# Nanobody substitutions against a DUF402 domain-containing protein

The target was a DUF402 domain-containing protein from unclassified Chloroflexota.

Target sequence: MSLHWSAGDIIVMRGIWRGKLWWACPAYVVRDSAELLALYWPAGTPTHSPIKRPTVQDELDNRIELIDRKWTDNDVLSLNTLGAAFSLEIMWEASTHNLRCWYVHLQEPLRRTRIGFDTMDQMLDIIISPDRSCWSWKDEDEFDEAEAVGVYSHEKANSIRAEADRVIALLNANASPFCDGWEVWNPPLKWTTPGFPDGWEKLPIE

Starting nanobody (both chains numbered sequentially): QVQLQESGGGLVQPGGSLRLSCAASGTLSDIILMGWYRQAPGKERELVASIFLNDLATYAESVEGRFTISRDNVKNTLYLQMNSLKPEDTAMYYCRDEIDESWGQGTQVTVSS

The predicted pose of the binder on its target:
Amino acid sequence: MSLHWSAGDIIVMRGIWRGKLWWACPAYVVRDSAELLALYWPAGTPTHSPIKRPTVQDELDNRIELIDRKWTDNDVLSLNTLGAAFSLEIMWEASTHNLRCWYVHLQEPLRRTRIGFDTMDQMLDIIISPDRSCWSWKDEDEFDEAEAVGVYSHEKANSIRAEADRVIALLNANASPFCDGWEVWNPPLKWTTPGFPDGWEKLPIE
Amino acid sequence: QVQLQESGGGLVQPGGSLRLSCAASGTLSDIILMGWYRQAPGKERELVASIFLNDLATYAESVEGRFTISRDNVKNTLYLQMNSLKPEDTAMYYCRDEIDESWGQGTQVTVSS
């Protein structure tokens, strides 16, 4: 049996690395179907996130300290195909609603939990201009370092690069999800910042 | 961590021009997306212009056609050329690394007759 969330439900996304919580963020469900998981969180959303940006050594050592903070200036729509090893985030500047960029996270495929989804960032990111005419790697040097010191095996690092190449091919072809018009989507007016549901901390890490 | 410092603000008459500069302590060509923001008294800070690393620029509607964002990667400096200034442009202006969310200290622009 599989469970799908309904639009307007609040779920928790968690970053899980080697049996440890690395971050958590509540989000609204926009759509949860066989073809697409779309999640939304506006500026001001409470998060449980690293006190400082983790280094490659921190990931190798599985060393993290988390603090409660607020998601800052961006309203974010996250577009996910279940089983894919990336998410596409559309980011708007909250005060103007200007499209700021499209942001691709290479990540573990999403895993459903009783309160939402688990994943982990795979360090390599692609930042795409608002009009999709140009893109750049983010953290490519850190990703190469992570491979070199053994956070990722050579085989795993190559699979992450291959997934990134597939995303760039989708971008260049103006294929889904880039062509689907999500950049003009707006949340229902009644949606405020989502909160963490009670007891979210008690969900086990599997 | 890039440190940013704005300069070039001042007092100018309506219709006048100013060029703001934002000096970066690190390598500007490594910064993927930068922006200029402004904050008038009693108002929230607003995005004025942004520039992607390939020099693709976007502008707030209120300044389009009058302001130009640019950068000089050799001098490690982001610029905002402001033409046809109006009293409504009076604000503290800030530059920002949009990805790292690092802010400069701000420079005051006052447009007054």

All structures and binding outcomes here were computed predictions, and none was measured experimentally.

## Round 1: F52M

F52M replaced a CDR2 ring that rested against target I127, I128, S129 and C134. It was predicted to weaken binding greatly, and no reliable complex emerged. Flexible methionine probably could not reproduce the ring's broad, flat surface.

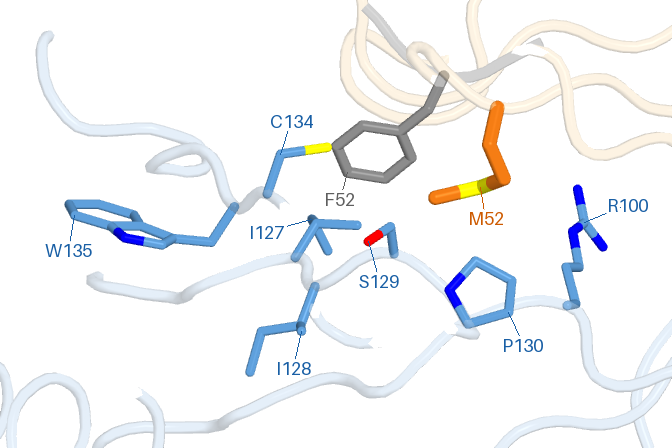
F52M near target I127, I128, S129 and C134, with the old side chain gray, the new one orange and target residues blue. Dashes in these pictures mark polar contacts in a single prediction; the text goes by what most predictions agree on, which may be fewer bonds.

## Round 2: I32S and E101Q

I32S changed a CDR1 residue touching target I127 and S136, while E101Q neutralized a CDR3 acid near target D73. Predicted binding weakened sharply, leaving the nanobody's placement uncertain. Lost hydrophobic contact may have outweighed any relief of charge repulsion, but the effects were not separated.

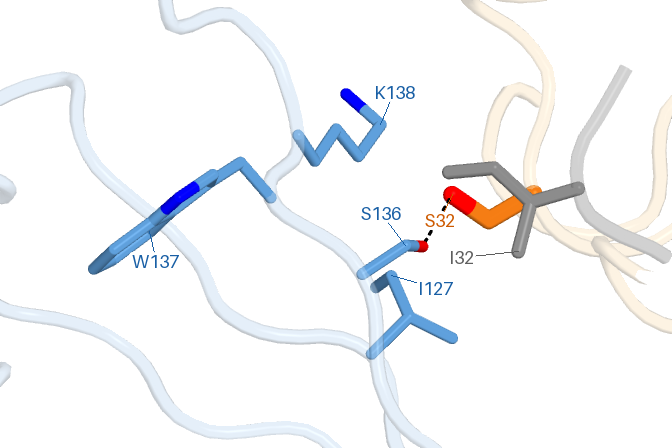
I32S beside target I127 and S136.

## Round 3: I32F

I32F enlarged the side chain lying against target I127 and S136. It was predicted to weaken binding. The ring added contacts with target C134 and W135, but the nanobody shifted: its F52 left target I127 and I128, and its L33 left target R100. Extra bulk apparently displaced useful packing nearby.

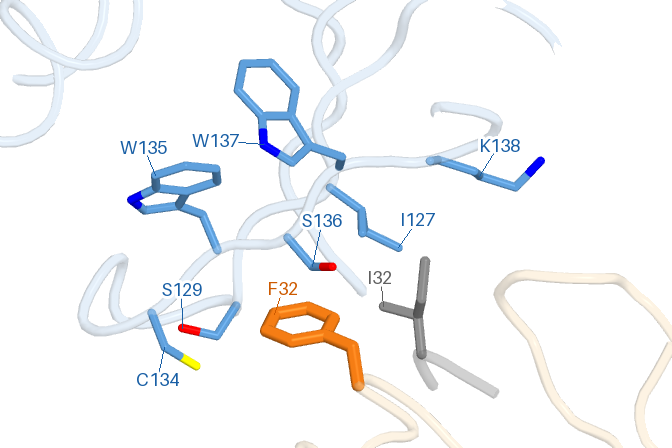
I32F beside target I127, C134, W135 and S136.

## Round 4: N54I

N54I, in CDR2, replaced an asparagine touching target C134. It was predicted to strengthen binding, and this variant became the current lead. I54 made no lasting target contact, but binder F52 reached target W135 and binder D100 formed a salt bridge with target K138. The benefit therefore seemed indirect.

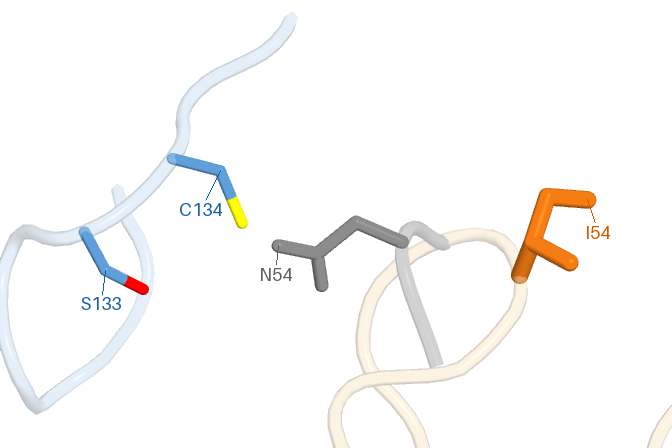
N54I near target S133 and C134.

## Round 5: F52V and E101D

F52V removed the ring covering target I127–S129, C134 and W135. E101D shortened an acid that hydrogen-bonded to target T72 and N74 and lay near D73. Together they were predicted to weaken binding severely, with no dependable binding orientation. Either shorter side chain might have failed to reach its partners.

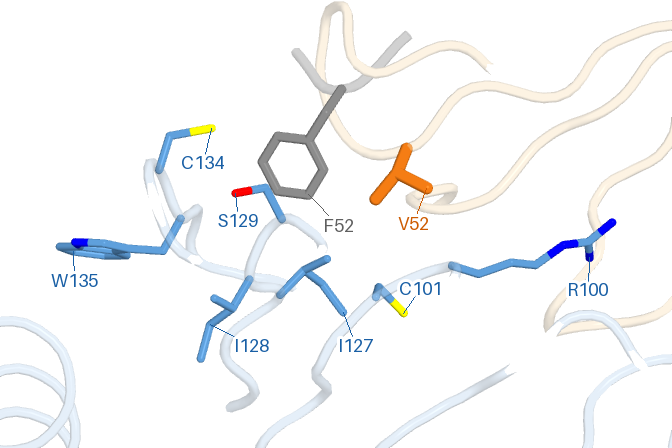
F52V near target I127, I128, C134 and W135.

## Round 6: I99T

I99T put a hydroxyl into a CDR3 residue that leaned on target K138. Modelled binding weakened greatly, and the complex became uncertain. Threonine kept the branching but was smaller and more polar, probably a poor match for the lysine's hydrocarbon stem.

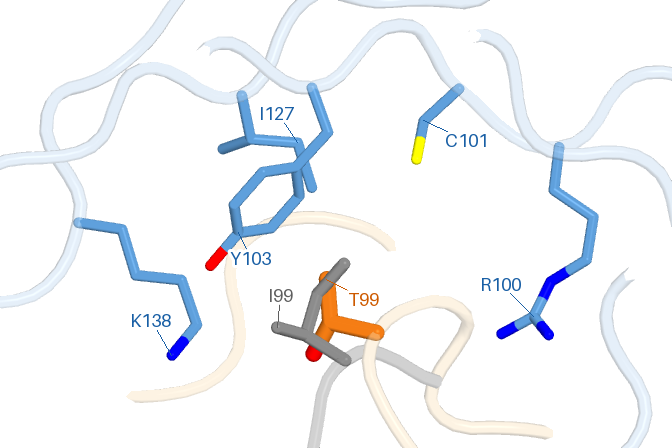
I99T near target Y103, I127 and K138.

## Round 7: L33F and L53F

L33F and L53F replaced leucines touching target R100 and S136, from CDR1 and CDR2 respectively. The pair was predicted to weaken binding substantially. No convincing complex formed, perhaps because one or both rings crowded the interface.

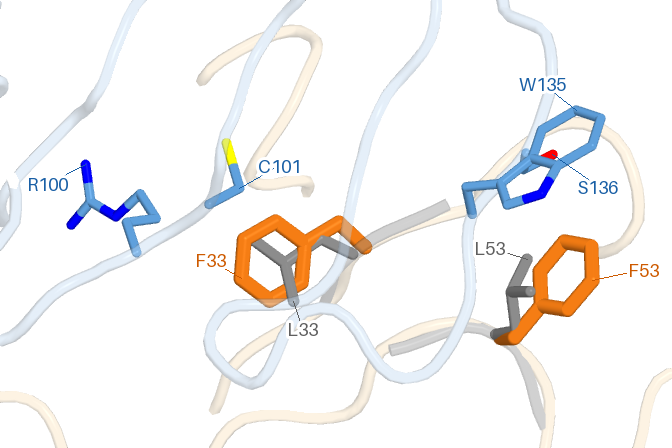
L33F and L53F, overlaid on the earlier pose, near target R100 and S136.

## Round 8: F52S and I99L

F52S exchanged the ring on the target's I127–S129 patch for a small polar group, and I99L moved the branch point of the side chain against target K138. Predicted binding was far weaker, with no settled placement. Losing the ring was a plausible cause, although leucine's different shape could have contributed.

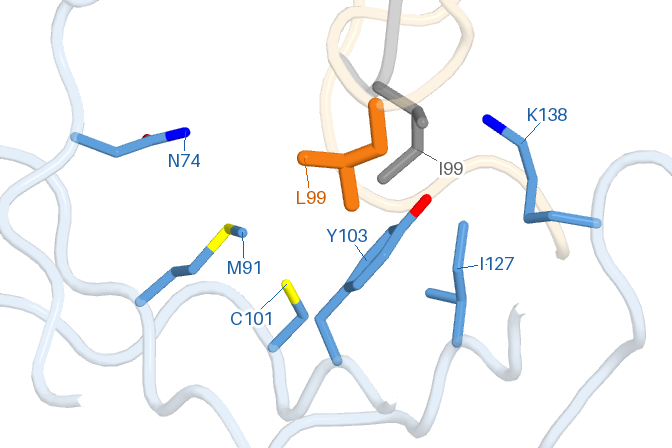
I99L near target Y103, I127 and K138.

## Round 9: L53P and R96K

L53P altered the contact with target S136. R96K changed a CDR3 arginine that formed a salt bridge with target D73 while sitting near target R100. The model predicted much weaker binding and could not place the nanobody reliably. Proline may have distorted CDR2, or lysine may have kept the charge without arginine's reach.

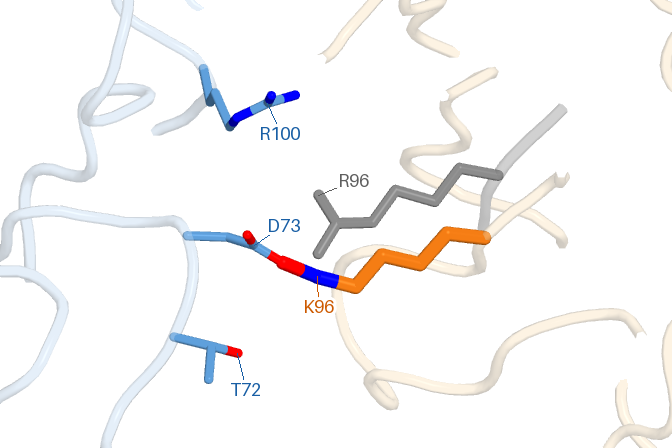
R96K near target D73 and R100.

## Round 10: L56R

L56R replaced a CDR2 leucine that only grazed target S129, D131, S133 and C134. It was predicted to leave binding essentially unchanged and was not kept. Arginine hydrogen-bonded to target S133 and touched C134, but at this peripheral position those contacts may only have replaced interactions with water.

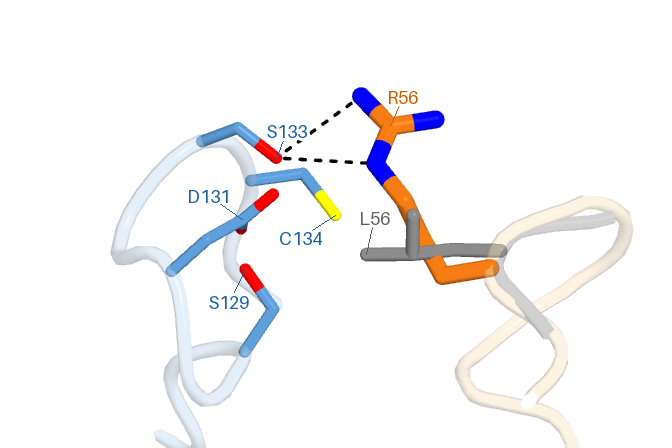
L56R near target D131, S133 and C134.

## Round 11: I32M and F52I

I32M changed the residue against target I127, S136 and K138, while F52I removed the ring on the neighboring patch. A large weakening of binding was predicted, without a trustworthy pose. Both replacements were hydrophobic, suggesting that shape also mattered in this region.

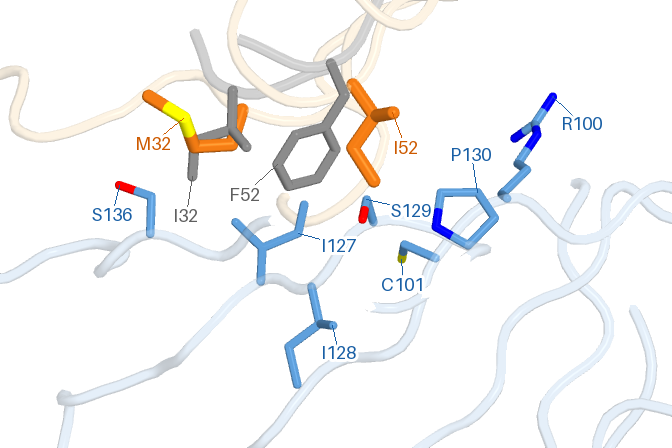
I32M and F52I near target I127, I128, S129 and S136.

## Round 12: L33V and R96F

L33V shortened the leucine against target R100, and R96F removed the charge paired with target D73. These substitutions were predicted to weaken binding markedly and gave no well-defined complex. Phenylalanine could not form the salt bridge, a likely cost, though valine's share remained unknown.

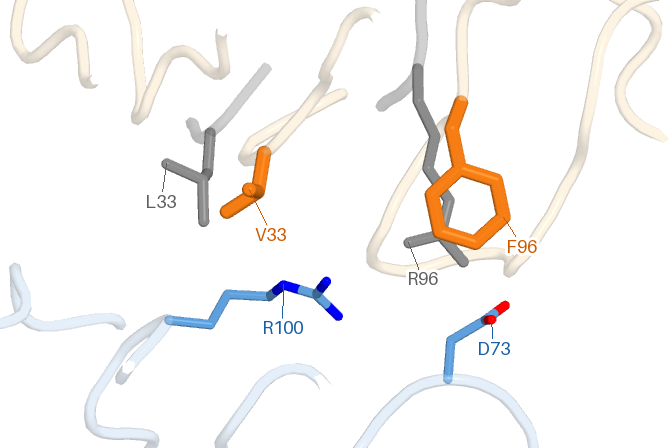
L33V and R96F near target D73 and R100.

## Round 13: L53S and I54N

L53S made the residue touching target S136 small and polar. I54N restored asparagine where isoleucine had no persistent target contact. Computed binding weakened drastically, and the pose was unresolved. Since the starting design had accommodated N54, suspicion fell mainly on the loss of L53.

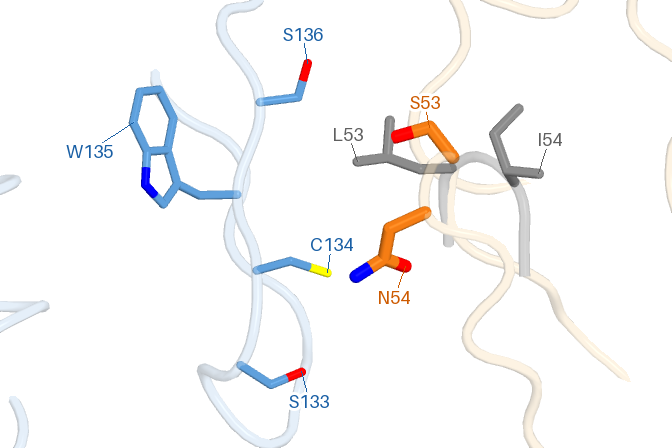
L53S and I54N, overlaid on the earlier pose, near target C134 and S136.

## Round 14: L33I and E98D

L33I reshaped a leucine resting on target R100, and E98D shortened the CDR3 acid salt-bridged to that same arginine. The pair was predicted to strengthen binding and was carried into the current lead.

I33 now touched target C101, while D98 kept the salt bridge and also packed against the arginine. Binder I99 gained target Y103, although the contacts from binder F52 to W135 and binder L53 to S136 disappeared. A closer fit around target R100 seemed likely, but neither substitution could be credited alone.

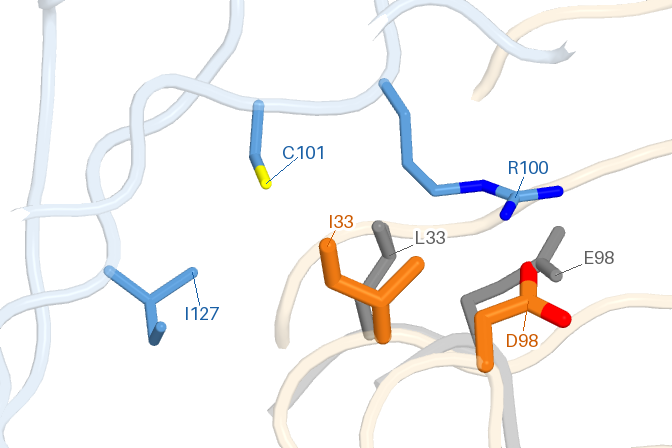
L33I and E98D near target R100 and C101.

## Round 15: I33L and F52L

I33L reverted the residue touching target C101, and F52L replaced the ring against target I127–S129 and C134. Binding was predicted to weaken steeply, with no credible arrangement of the chains. Earlier leads had tolerated L33, so the missing ring was the likelier cause.

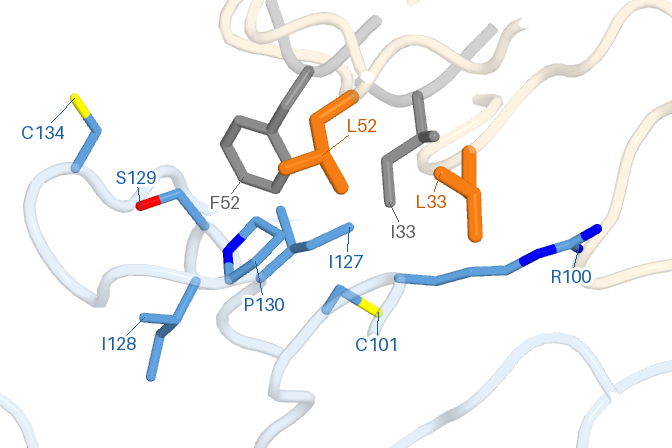
I33L and F52L near target C101, I127, I128 and C134.

## Round 16: I54N and D55N

I54N and D55N changed adjacent CDR2 residues, neither in steady contact with the target. They were predicted to strengthen binding, and both entered the current lead.

N54 hydrogen-bonded to target S133 and touched C134, while N55 still made no lasting contact. Binder L56 settled against target P130 and D131, and binder Y59 gained a backbone hydrogen bond to target N98, though binder I32 left target K138. Removing negative charge near target D131 may have helped the loop approach. Given round 4, asparagine's value at position 54 probably depended on its surroundings.

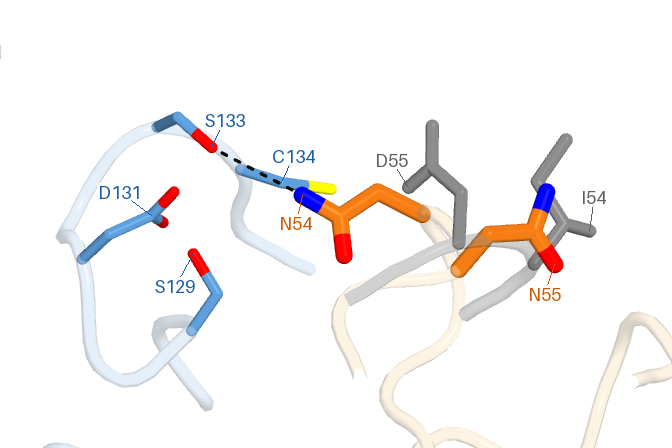
I54N and D55N near target D131, S133 and C134, with the old binder overlaid on the new pose.

## Round 17: F52Y and D100Y

F52Y added a hydroxyl to the ring on target I127–S129 and C134. D100Y replaced the CDR3 acid paired with target K138. The combination was predicted to weaken binding greatly.

Y52 hydrogen-bonded to the backbone of target R100 and touched S129 and P130, but left I127, I128 and C134. Binder Y100 packed on target K138 and hydrogen-bonded to the D139 backbone, while binder E101 lost target T72. The new hydrogen bonds apparently did not repay the lost packing and salt bridge.

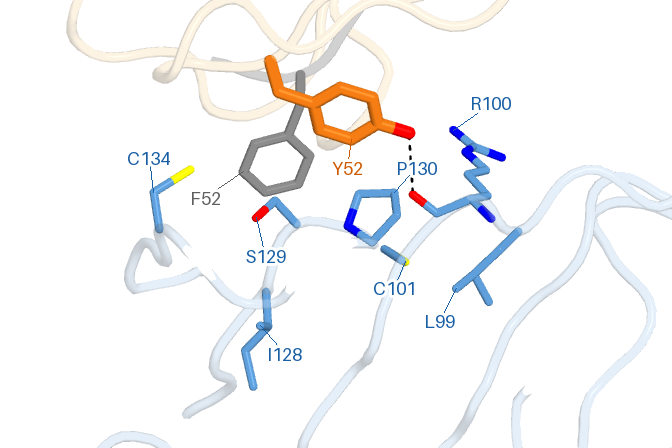
F52Y near target R100, I128, S129, P130 and C134.

## Round 18: T58A and I99E

T58A trimmed a CDR2 residue that brushed target N98, and I99E placed an acid where isoleucine touched target I127 and K138. Predicted binding weakened profoundly, and no reliable pose remained. As in round 6, polarity at position 99 was probably costly despite the nearby lysine, although T58A was not tested alone.

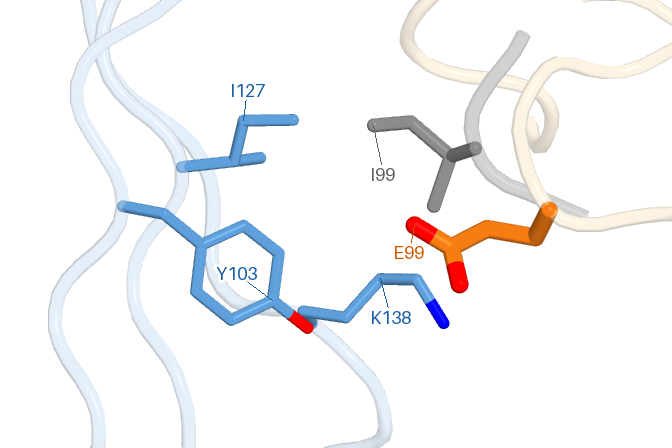
I99E near target Y103, I127 and K138.

## What the predictions favored

The best design came from round 16. It differed from the start by L33I, D55N and E98D, and was predicted to bind far more strongly, with a confidently modelled interface.

Its sequence: QVQLQESGGGLVQPGGSLRLSCAASGTLSDIIIMGWYRQAPGKERELVASIFLNNLATYAESVEGRFTISRDNVKNTLYLQMNSLKPEDTAMYYCRDDIDESWGQGTQVTVSS

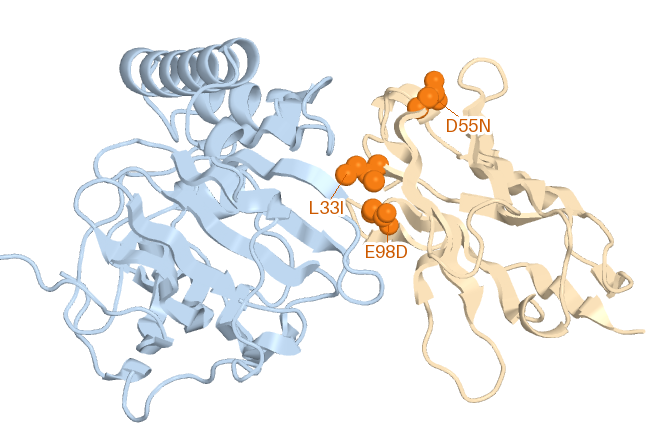
The final complex, with the target pale blue, the binder pale orange and side chains differing from the start as orange spheres.

The predictions favored closely fitted hydrophobic groups around target I127: phenylalanine at binder position 52 and isoleucines at 32 and 99. Every variant lacking F52 fared far worse, although only F52M isolated that position. Around target R100 and C101, the preferred binder combination was I33 with D98, alongside a hydrogen bond from framework Y37.

Complementary charges flanked this packing, with binder R96, D98 and D100 meeting target D73, R100 and K138, respectively. Beside the target's S129–C134 loop, the neutral binder pair N54 and N55 was favored, while position 56 accepted leucine or arginine.

The predictions argued against aromatic bulk at binder position 32, polarity at 99 and replacing F52. Less certainly, because they changed only in pairs, binder L53 and R96 were best left intact. New hydrogen bonds offered no predicted advantage when established packing and charge pairing were given up for them.